Substitutions in a nanobody against a Marseillevirus HEPN domain-containing protein

The target was a HEPN domain-containing protein from an unclassified Marseillevirus.

Target sequence: MSEEFLKAAENVQKILDALRHRKENYEKDIPQKEASKMFELSIALNVAKKFLLEHKVKETTFTLMKYNVTAQNINSLVEKEKRPQVSRNYKELSDWLISRNFS

Starting nanobody, numbered sequentially: QVQLQESGGGLVQPGGSLRLSCAASGRISSSAIASWFRQAPGKEREFVAVAFLSDGDTFYADSVQGRFTVSRDDAKNTVYLQMNSLKPEDTAVYYCAILQRESRSGYYTYWGQGTQVTVSA

Structure prediction before any mutation:
């Protein structure tokens, strides 16, 4: 039980790390519109992580839907080299959330 | 496979009401996740509402909270979006999406083609 939620939270954290990596290495070169979207997605992902640690599956799902947190939207904002890892993290998170919502 | 068809859109004055329908060609699972999204011209598609059909829990975007309600008519295999107190900013094409298990390991999201809602004086 708790291990599954910690694993889901880890997948969220790895996505957050990819966003931070681009910000830290390329902050001067990030267009304002993209920087704003990165900030919004980071807030949404941190809220989702909090809900996961509280074992709140529906609230996690709702948060991702509300802020349009998708693999495509995240990958448009991370470095190309990070995209395969981000896609795996998101897929694992999404598949797990779906399974929990139908159990 | 399931095909979704939205209906009930149209032109309405501010403060008015509309009820959108999302009719499914196949069975909607009793545990499906039904949702509504909308997209205004030149904007990204945004979340409107979600219903977890297994227990009826619903969640709404802040911009529609208290004005919109998702419901289901089991007899008609249809999900609804009741929209009250409509505002010009609600003008968009509205899409329903249904996520459900189709096999032991297969989950599928079905999308409708959209219905236009226009709110103008």
């Amino acid at each position: 039980m708790s291990e599954e939620f910690l694993k889901a939270a880890e997948n969220v954290q790895k996505i957050l790390d990819a966003l931070r990596h681009r910000k830290e290495n390329y902050e001067k070169d990030i267009p304002q519109k993209e920087a704003s979207k990165m900030f919004e997605l980071s807030i949404a992902l941190n809220v989702a992580k909090k809900f996961l640690l509280e074992h709140k599956v529906k609230e996690t799902t709702f948060t991702l839907m509300k802020y349009n947190v998708t693999a495509q939207n995240i990958n448009s904002l991370v470095e190309k080299e990070k995209r395969p890892q981000v896609s795996r993290n998101y897929k694992e998170l999404s598949d797990w959330l779906i399974s929990r919502n139908f159990s | 496979q399931v095909q979704l068809q939205e209906s009930g859109g149209g032109l309405v004055q501010p403060g008015g009401s509309l009820r959108l329908s999302c009719a499914a060609s196949g069975r909607i699972s009793s545990s499906a996740i039904a949702s509504w999204f909308r997209q205004a011209p030149g904007k990204e598609r945004e979340f409107v509402a979600v219903a977890f059909l297994s227990d009826g829990d619903t969640f709404y975007a802040d911009s529609v909270q208290g004005r919109f309600t998702v419901s289901r008519d089991d007899a008609k295999n249809t999900v609804y979006l009741q929209m009250n107190s409509l505002k010009p900013e609600d003008t968009a094409v509205y899409y329903c999406a249904i996520l459900q298990r189709e096999s032991r390991s297969g989950y599928y999201t079905y999308w409708g083609q959209g219905t236009q809602v226009t709110v103008s004086a």

All structures and binding changes here were computed, not measured.

The first step changed the binder's CDR3, with L to D at position 99 and Q to A at position 100. The predicted interface was worse than that of the starting design, which remained the current lead. The pair added a negative charge and removed bulk, but neither design docked reliably, so no contact explained the loss.

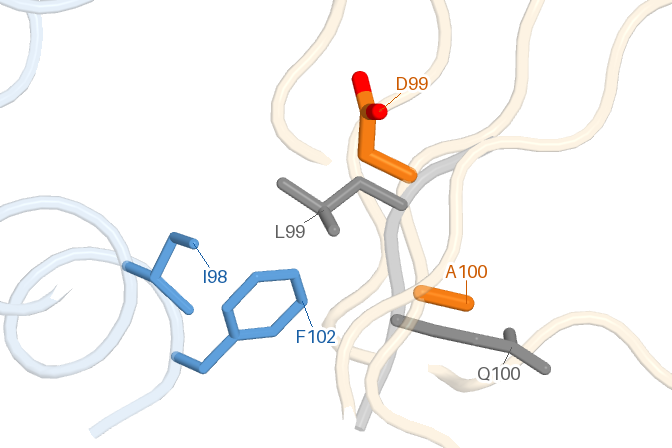
L to D at 99 and Q to A at 100 near target I98 and F102, with old side chains gray, new ones orange and target residues blue. Throughout, dashed lines are the polar contacts of just the one model drawn; the discussion ignores those that don't recur across predictions.

Introducing D to N at position 57 (CDR2) and Q to Y at position 100 decreased predicted affinity. An acid was neutralized and an aromatic ring added, with the binding mode still unresolved.

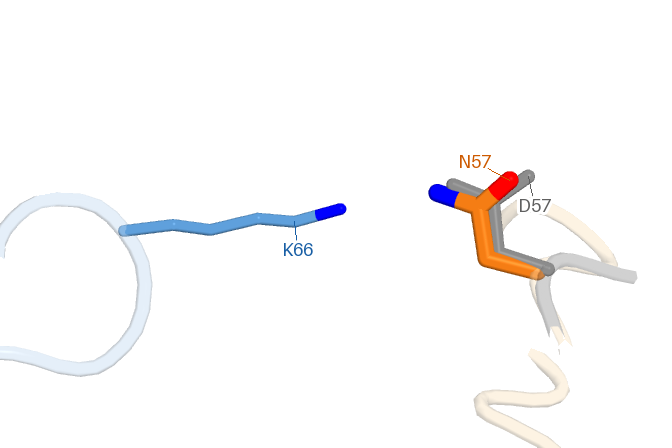
D to N at 57 near target K66, with the old binder overlaid on the new pose.

F to I at position 59 (CDR2), with Y to D at position 107 (CDR3), produced a loss in modelled binding. Two aromatic rings were gone, though their role could not be read from such uncertain structures.

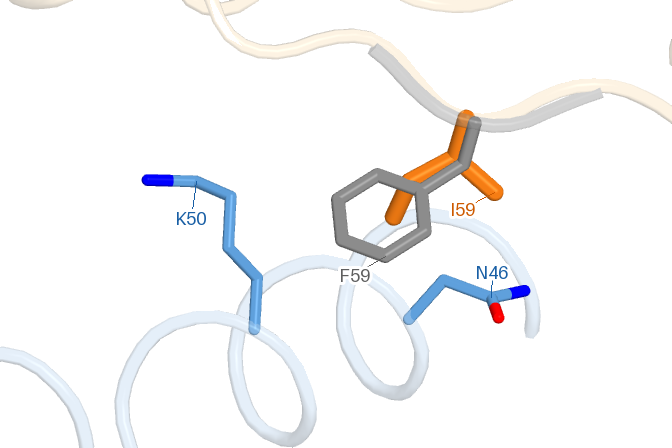
F to I at 59 near target N46 and K50, with the old binder overlaid on the new pose.

Once L to A at position 99 and Y to L at position 107 were made, the predicted interaction was weakened. Both trimmed CDR3 side chains, and the binder again lacked a credible placement.

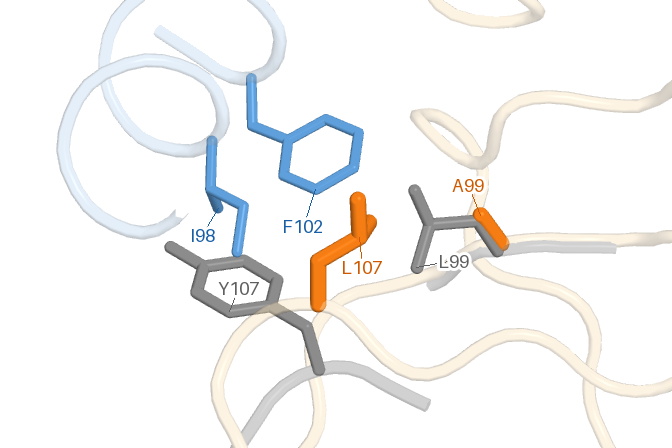
L to A at 99 and Y to L at 107 near target I98 and F102, with the old binder overlaid on the new pose.

With L to N at position 99 and Y to F at position 107, the binder was predicted to be looser than the current lead. One site became polar and the other lost its hydroxyl, but there were no dependable contacts to compare.

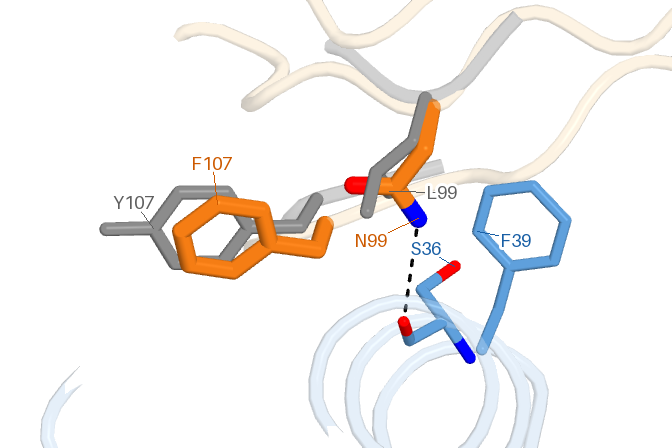
L to N at 99 and Y to F at 107 near target S36 and F39, with the old binder overlaid on the new pose.

The CDR2 variant with D to P at position 55 and F to Y at position 59 was expected to bind more weakly. Proline removed a charge and restricted the backbone, while tyrosine added a hydroxyl. The docking stayed too uncertain to give a reason.

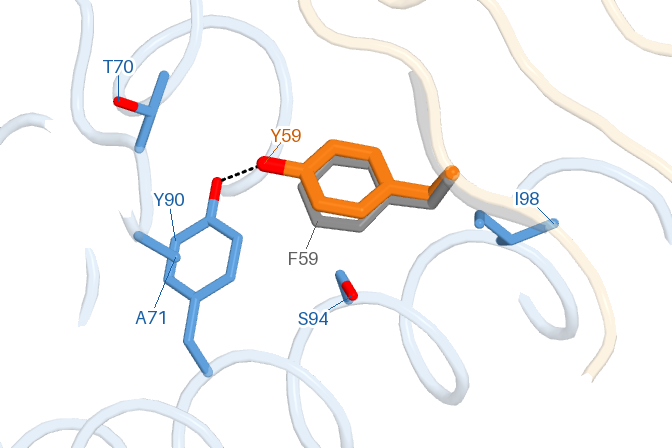
F to Y at 59 near target T70, A71, Y90, S94 and I98, with the old binder overlaid on the new pose.

For A to G at position 32 (CDR1) and G to L at position 106 (CDR3), the predicted interface was better than the current lead's, and both were carried forward. The binder now had a defined placement. Its L106 lay against target S94, L97 and I98 and made a backbone hydrogen bond to S94, while its G32 only grazed target F102. Leucine offered a nonpolar surface that glycine lacked, which may have helped seat the loop, although the two substitutions were not tested separately.

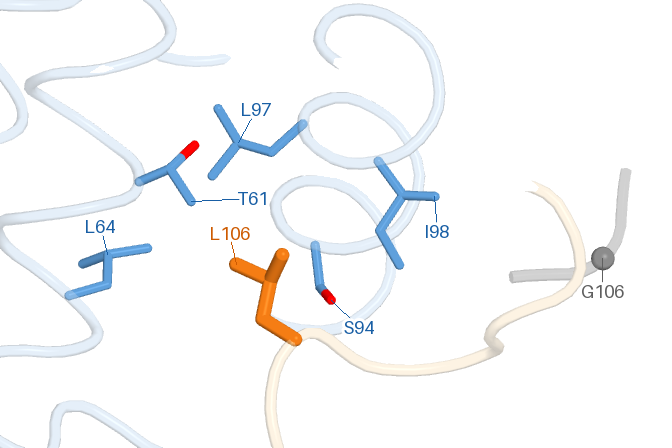
G to L at 106 near target T61, L64, S94, L97 and I98, with the old binder overlaid on the new pose.

Introducing S to P at position 31 (CDR1) and F to W at position 52 (CDR2) greatly increased predicted affinity, making this the current lead. Binder F52 had rested against target K58, T61 and N101. W52 kept all three and added a hydrogen bond to N101, consistent with tryptophan having a ring NH that phenylalanine lacks. Binder S31 had brushed target N101 and F102, whereas P31 brushed only F102, so any benefit from proline may have come from stiffening the loop. Binder L99 also gained packing against target F102. The credit belonged to the pair.

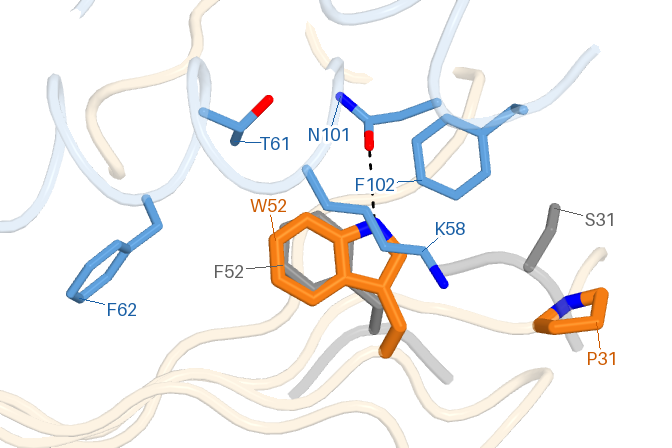
F to W at 52 and S to P at 31 near target K58, T61, F62, N101 and F102.

D to E at position 57 and Y to Q at position 108 (CDR3) produced a gain in modelled binding, and both were kept. Binder E57 retained the aspartate's packing and salt bridge with target K58, though the longer acid came close to the like-charged target E59. Binder Y108 had leaned on target M65, while Q108 made no persistent contact.

The surroundings shifted too. Binder framework residue F37 now met target M65, and binder Y107 met target I98 and S99. Binder L106 lost its hydrogen bond and its packing with target S94 and L97. The gain may have come from this resettling, since neither new side chain added an obviously favorable contact.

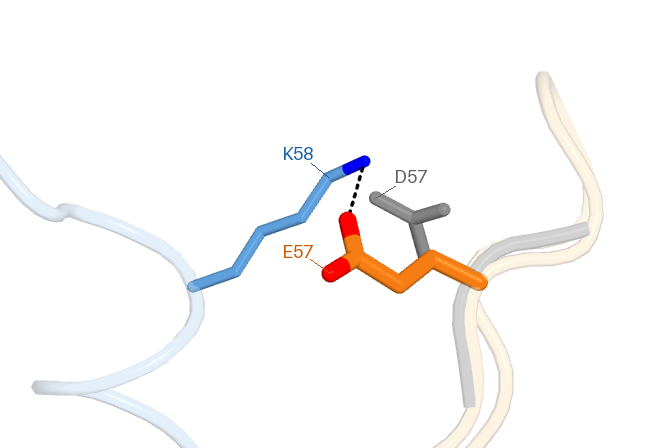
D to E at 57 beside target K58.

Once W to D at position 52 and L to M at position 99 were made, the predicted interaction was severely undermined. The variant no longer docked reliably. Binder W52 had covered target K58, T61 and N101, and binder L99 had sat against target I98 and F102. An acid might seem suited to a nearby lysine, but aspartate probably could not replace the ring's broad surface. The more flexible methionine may also have contributed.

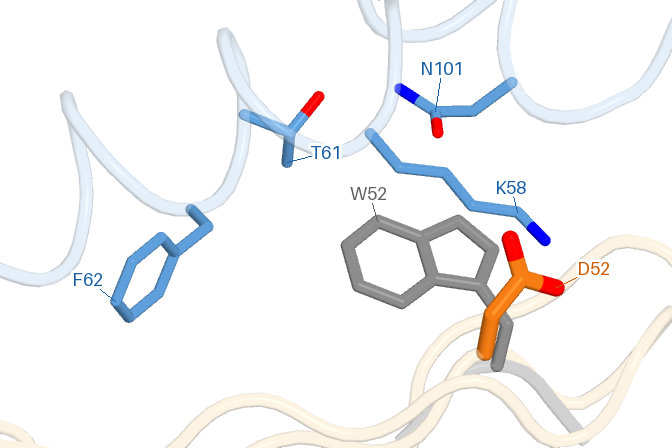
W to D at 52 near target K58, T61, F62 and N101, overlaid on the earlier design's pose.

With V to W at position 50 (CDR2) and Q to W at position 100, the binder was predicted to be far looser than the current lead. Binder V50 had fitted against target M65, and binder Q100 had only skimmed target F102. No trustworthy placement remained, perhaps because one or both large rings crowded the interface.

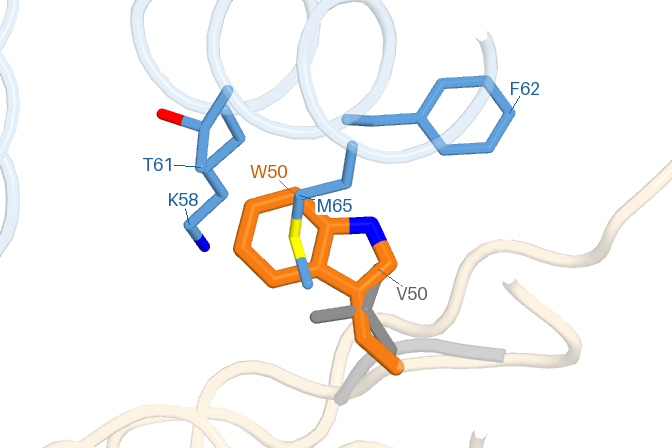
V to W at 50 near target K58, T61, F62 and M65, overlaid on the earlier design's pose.

The variant with S to G at position 35 (CDR1) and R to N at position 101 (CDR3) was expected to bind much more weakly. Its position on the target became uncertain. Binder S35 had made only slight contact with target M65, but binder R101 had packed against target F102. Arginine's long chain and flat, charged tip can lie along an aromatic ring, and asparagine may have been too short to do so.

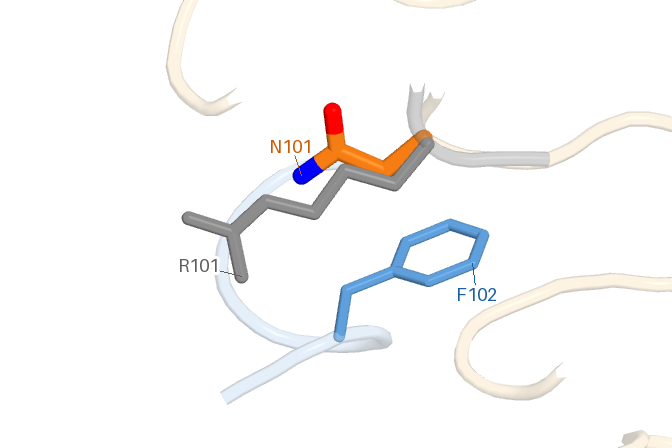
R to N at 101 near target F102, overlaid on the earlier design's pose.

For P to Y at position 31 and R to V at position 101, the predicted interface was far worse than the current lead's. Both original residues had touched target F102, proline only lightly, and the variant had no clear binding mode. Valine is nonpolar but lacks arginine's reach, while tyrosine could have added unwanted bulk or loop flexibility.

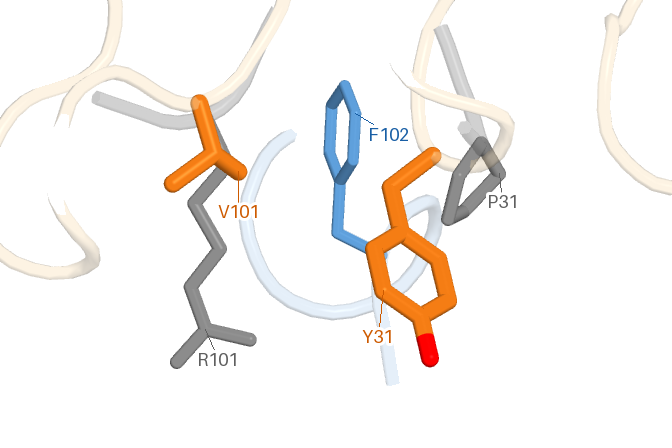
P to Y at 31 and R to V at 101 near target F102, overlaid on the earlier design's pose.

Introducing I to L at position 33 (CDR1) and R to S at position 101 sharply decreased predicted affinity. The docking became unreliable. Binder I33 had nestled against target N101 and F102, and leucine's different branching may have disturbed that fit. Serine also shortened binder position 101, as in the preceding two steps, which pointed toward a need for arginine without isolating it.

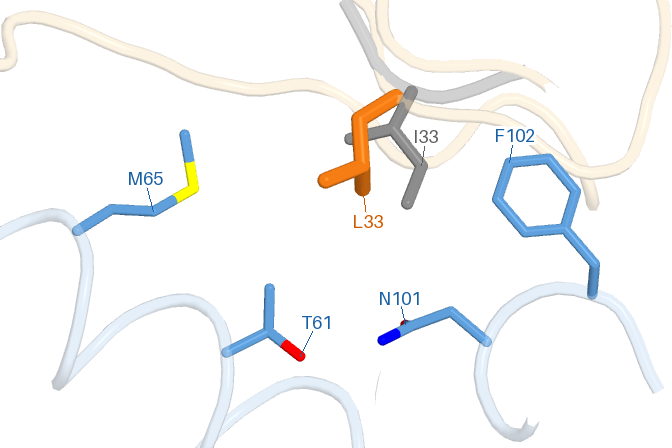
I to L at 33 near target T61, M65, N101 and F102, overlaid on the earlier design's pose.

W to Q at position 52 and F to Y at position 59 produced a large loss in modelled binding. No dependable pose survived. Glutamine can donate a hydrogen bond as binder W52 did, but offers no ring for packing. Binder F59 had lain across target K58, E59 and F62, where an extra hydroxyl may have been hard to accommodate.

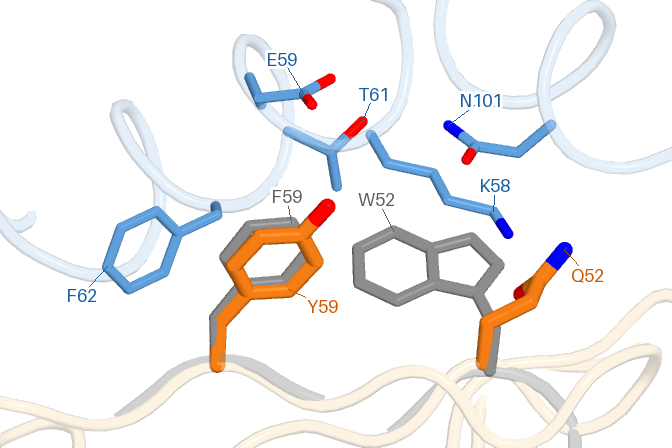
W to Q at 52 and F to Y at 59 near target K58, E59, T61, F62 and N101, overlaid on the earlier design's pose.

Once G to H at position 32 and Y to I at position 107 were made, the predicted interaction was greatly weakened. The binder lost its defined placement. Its Y107 had spanned target I98, S99 and F102, a stretch that isoleucine probably could not cover. Histidine also added bulk where binder G32 had just grazed target F102.

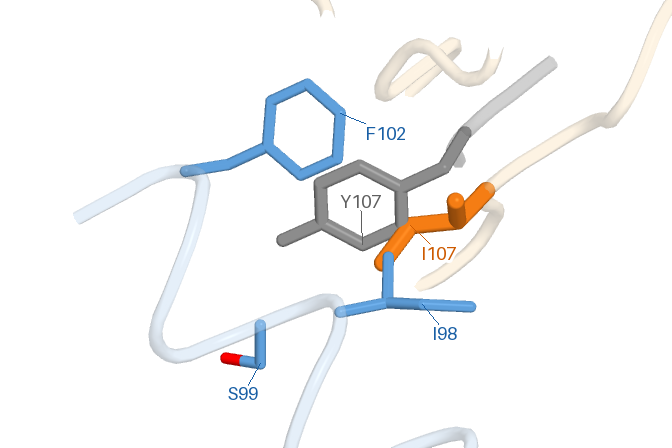
Y to I at 107 near target I98, S99 and F102.

With W to N at position 52 and Q to F at position 100, the binder was predicted to be much looser. It could not be placed with confidence. A small polar group again replaced the ring against target K58, T61 and N101. Phenylalanine brought no evident rescue, despite binder Q100 having been within reach of target F102.

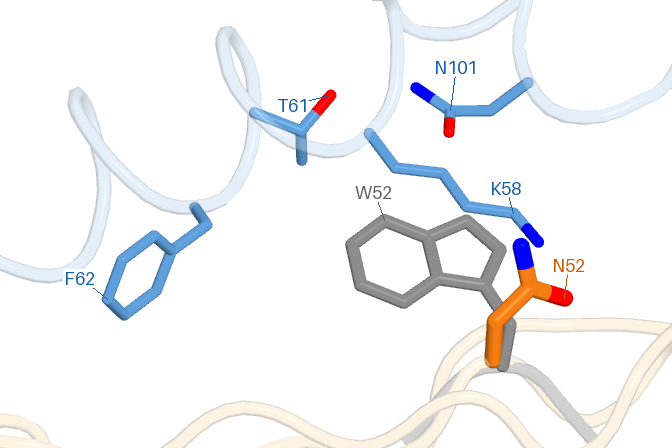
W to N at 52 near target K58, T61, F62 and N101, overlaid on the earlier design's pose.

The variant with W to L at position 52 and L to F at position 99 was expected to bind far more weakly. Its binding mode was likewise unresolved. Leucine kept position 52 nonpolar but offered neither the ring nor a side-chain hydrogen bond to target N101. Phenylalanine may also have been too large where binder L99 had met target I98 and F102.

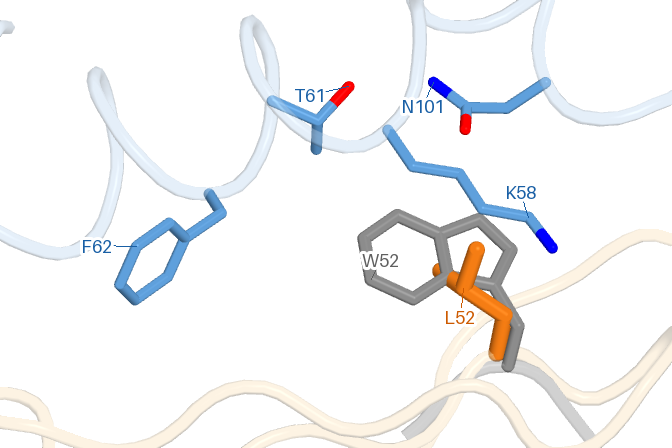
W to L at 52 near target K58, T61, F62 and N101, overlaid on the earlier design's pose.

The best design overall carried P31, G32, W52, E57, L106 and Q108. It was predicted to bind far better than the start, with a confidently modelled interface.

Final sequence: QVQLQESGGGLVQPGGSLRLSCAASGRISSPGIASWFRQAPGKEREFVAVAWLSDGETFYADSVQGRFTVSRDDAKNTVYLQMNSLKPEDTAVYYCAILQRESRSLYQTYWGQGTQVTVSA

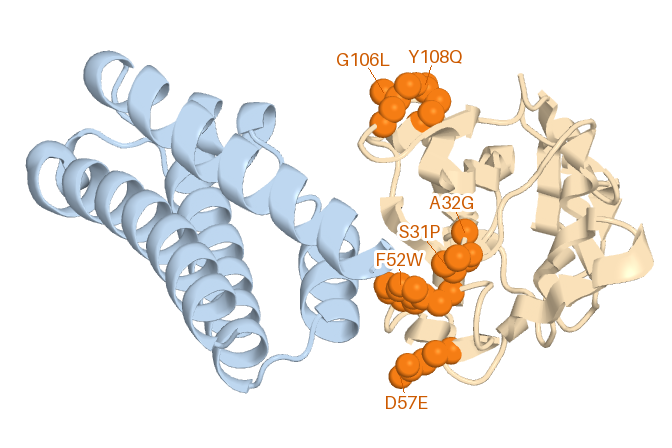
The whole final complex, with the target pale blue, the binder pale orange and side chains that differ from the start as orange spheres.

The predictions favored a binder that covered two largely helical patches of the target. On the first, target K58 to K66, they favored aromatic and nonpolar packing supported by acids. Binder F59 lay on target K58, E59 and F62, framework F47 on target F62, M65 and K66, and F37 and V50 on target M65. Binder D55 and E57 formed salt bridges with target K58, and binder D62 with target K66. Binder W52, a large ring with a hydrogen bond donor, linked target K58 and T61 to N101 in the second patch.

That patch, target I98 to F102, favored aliphatic side chains at binder I33 and L99, a long arginine at binder 101 and an aromatic ring at binder Y107, all gathered around target F102. The predictions argued against non-aromatic residues at binder 52, short side chains at 101, losing the ring at 107, and added bulk at 31, 32, 50 or 100. Every substitution was tested in a pair, so these single-position preferences remain inferences.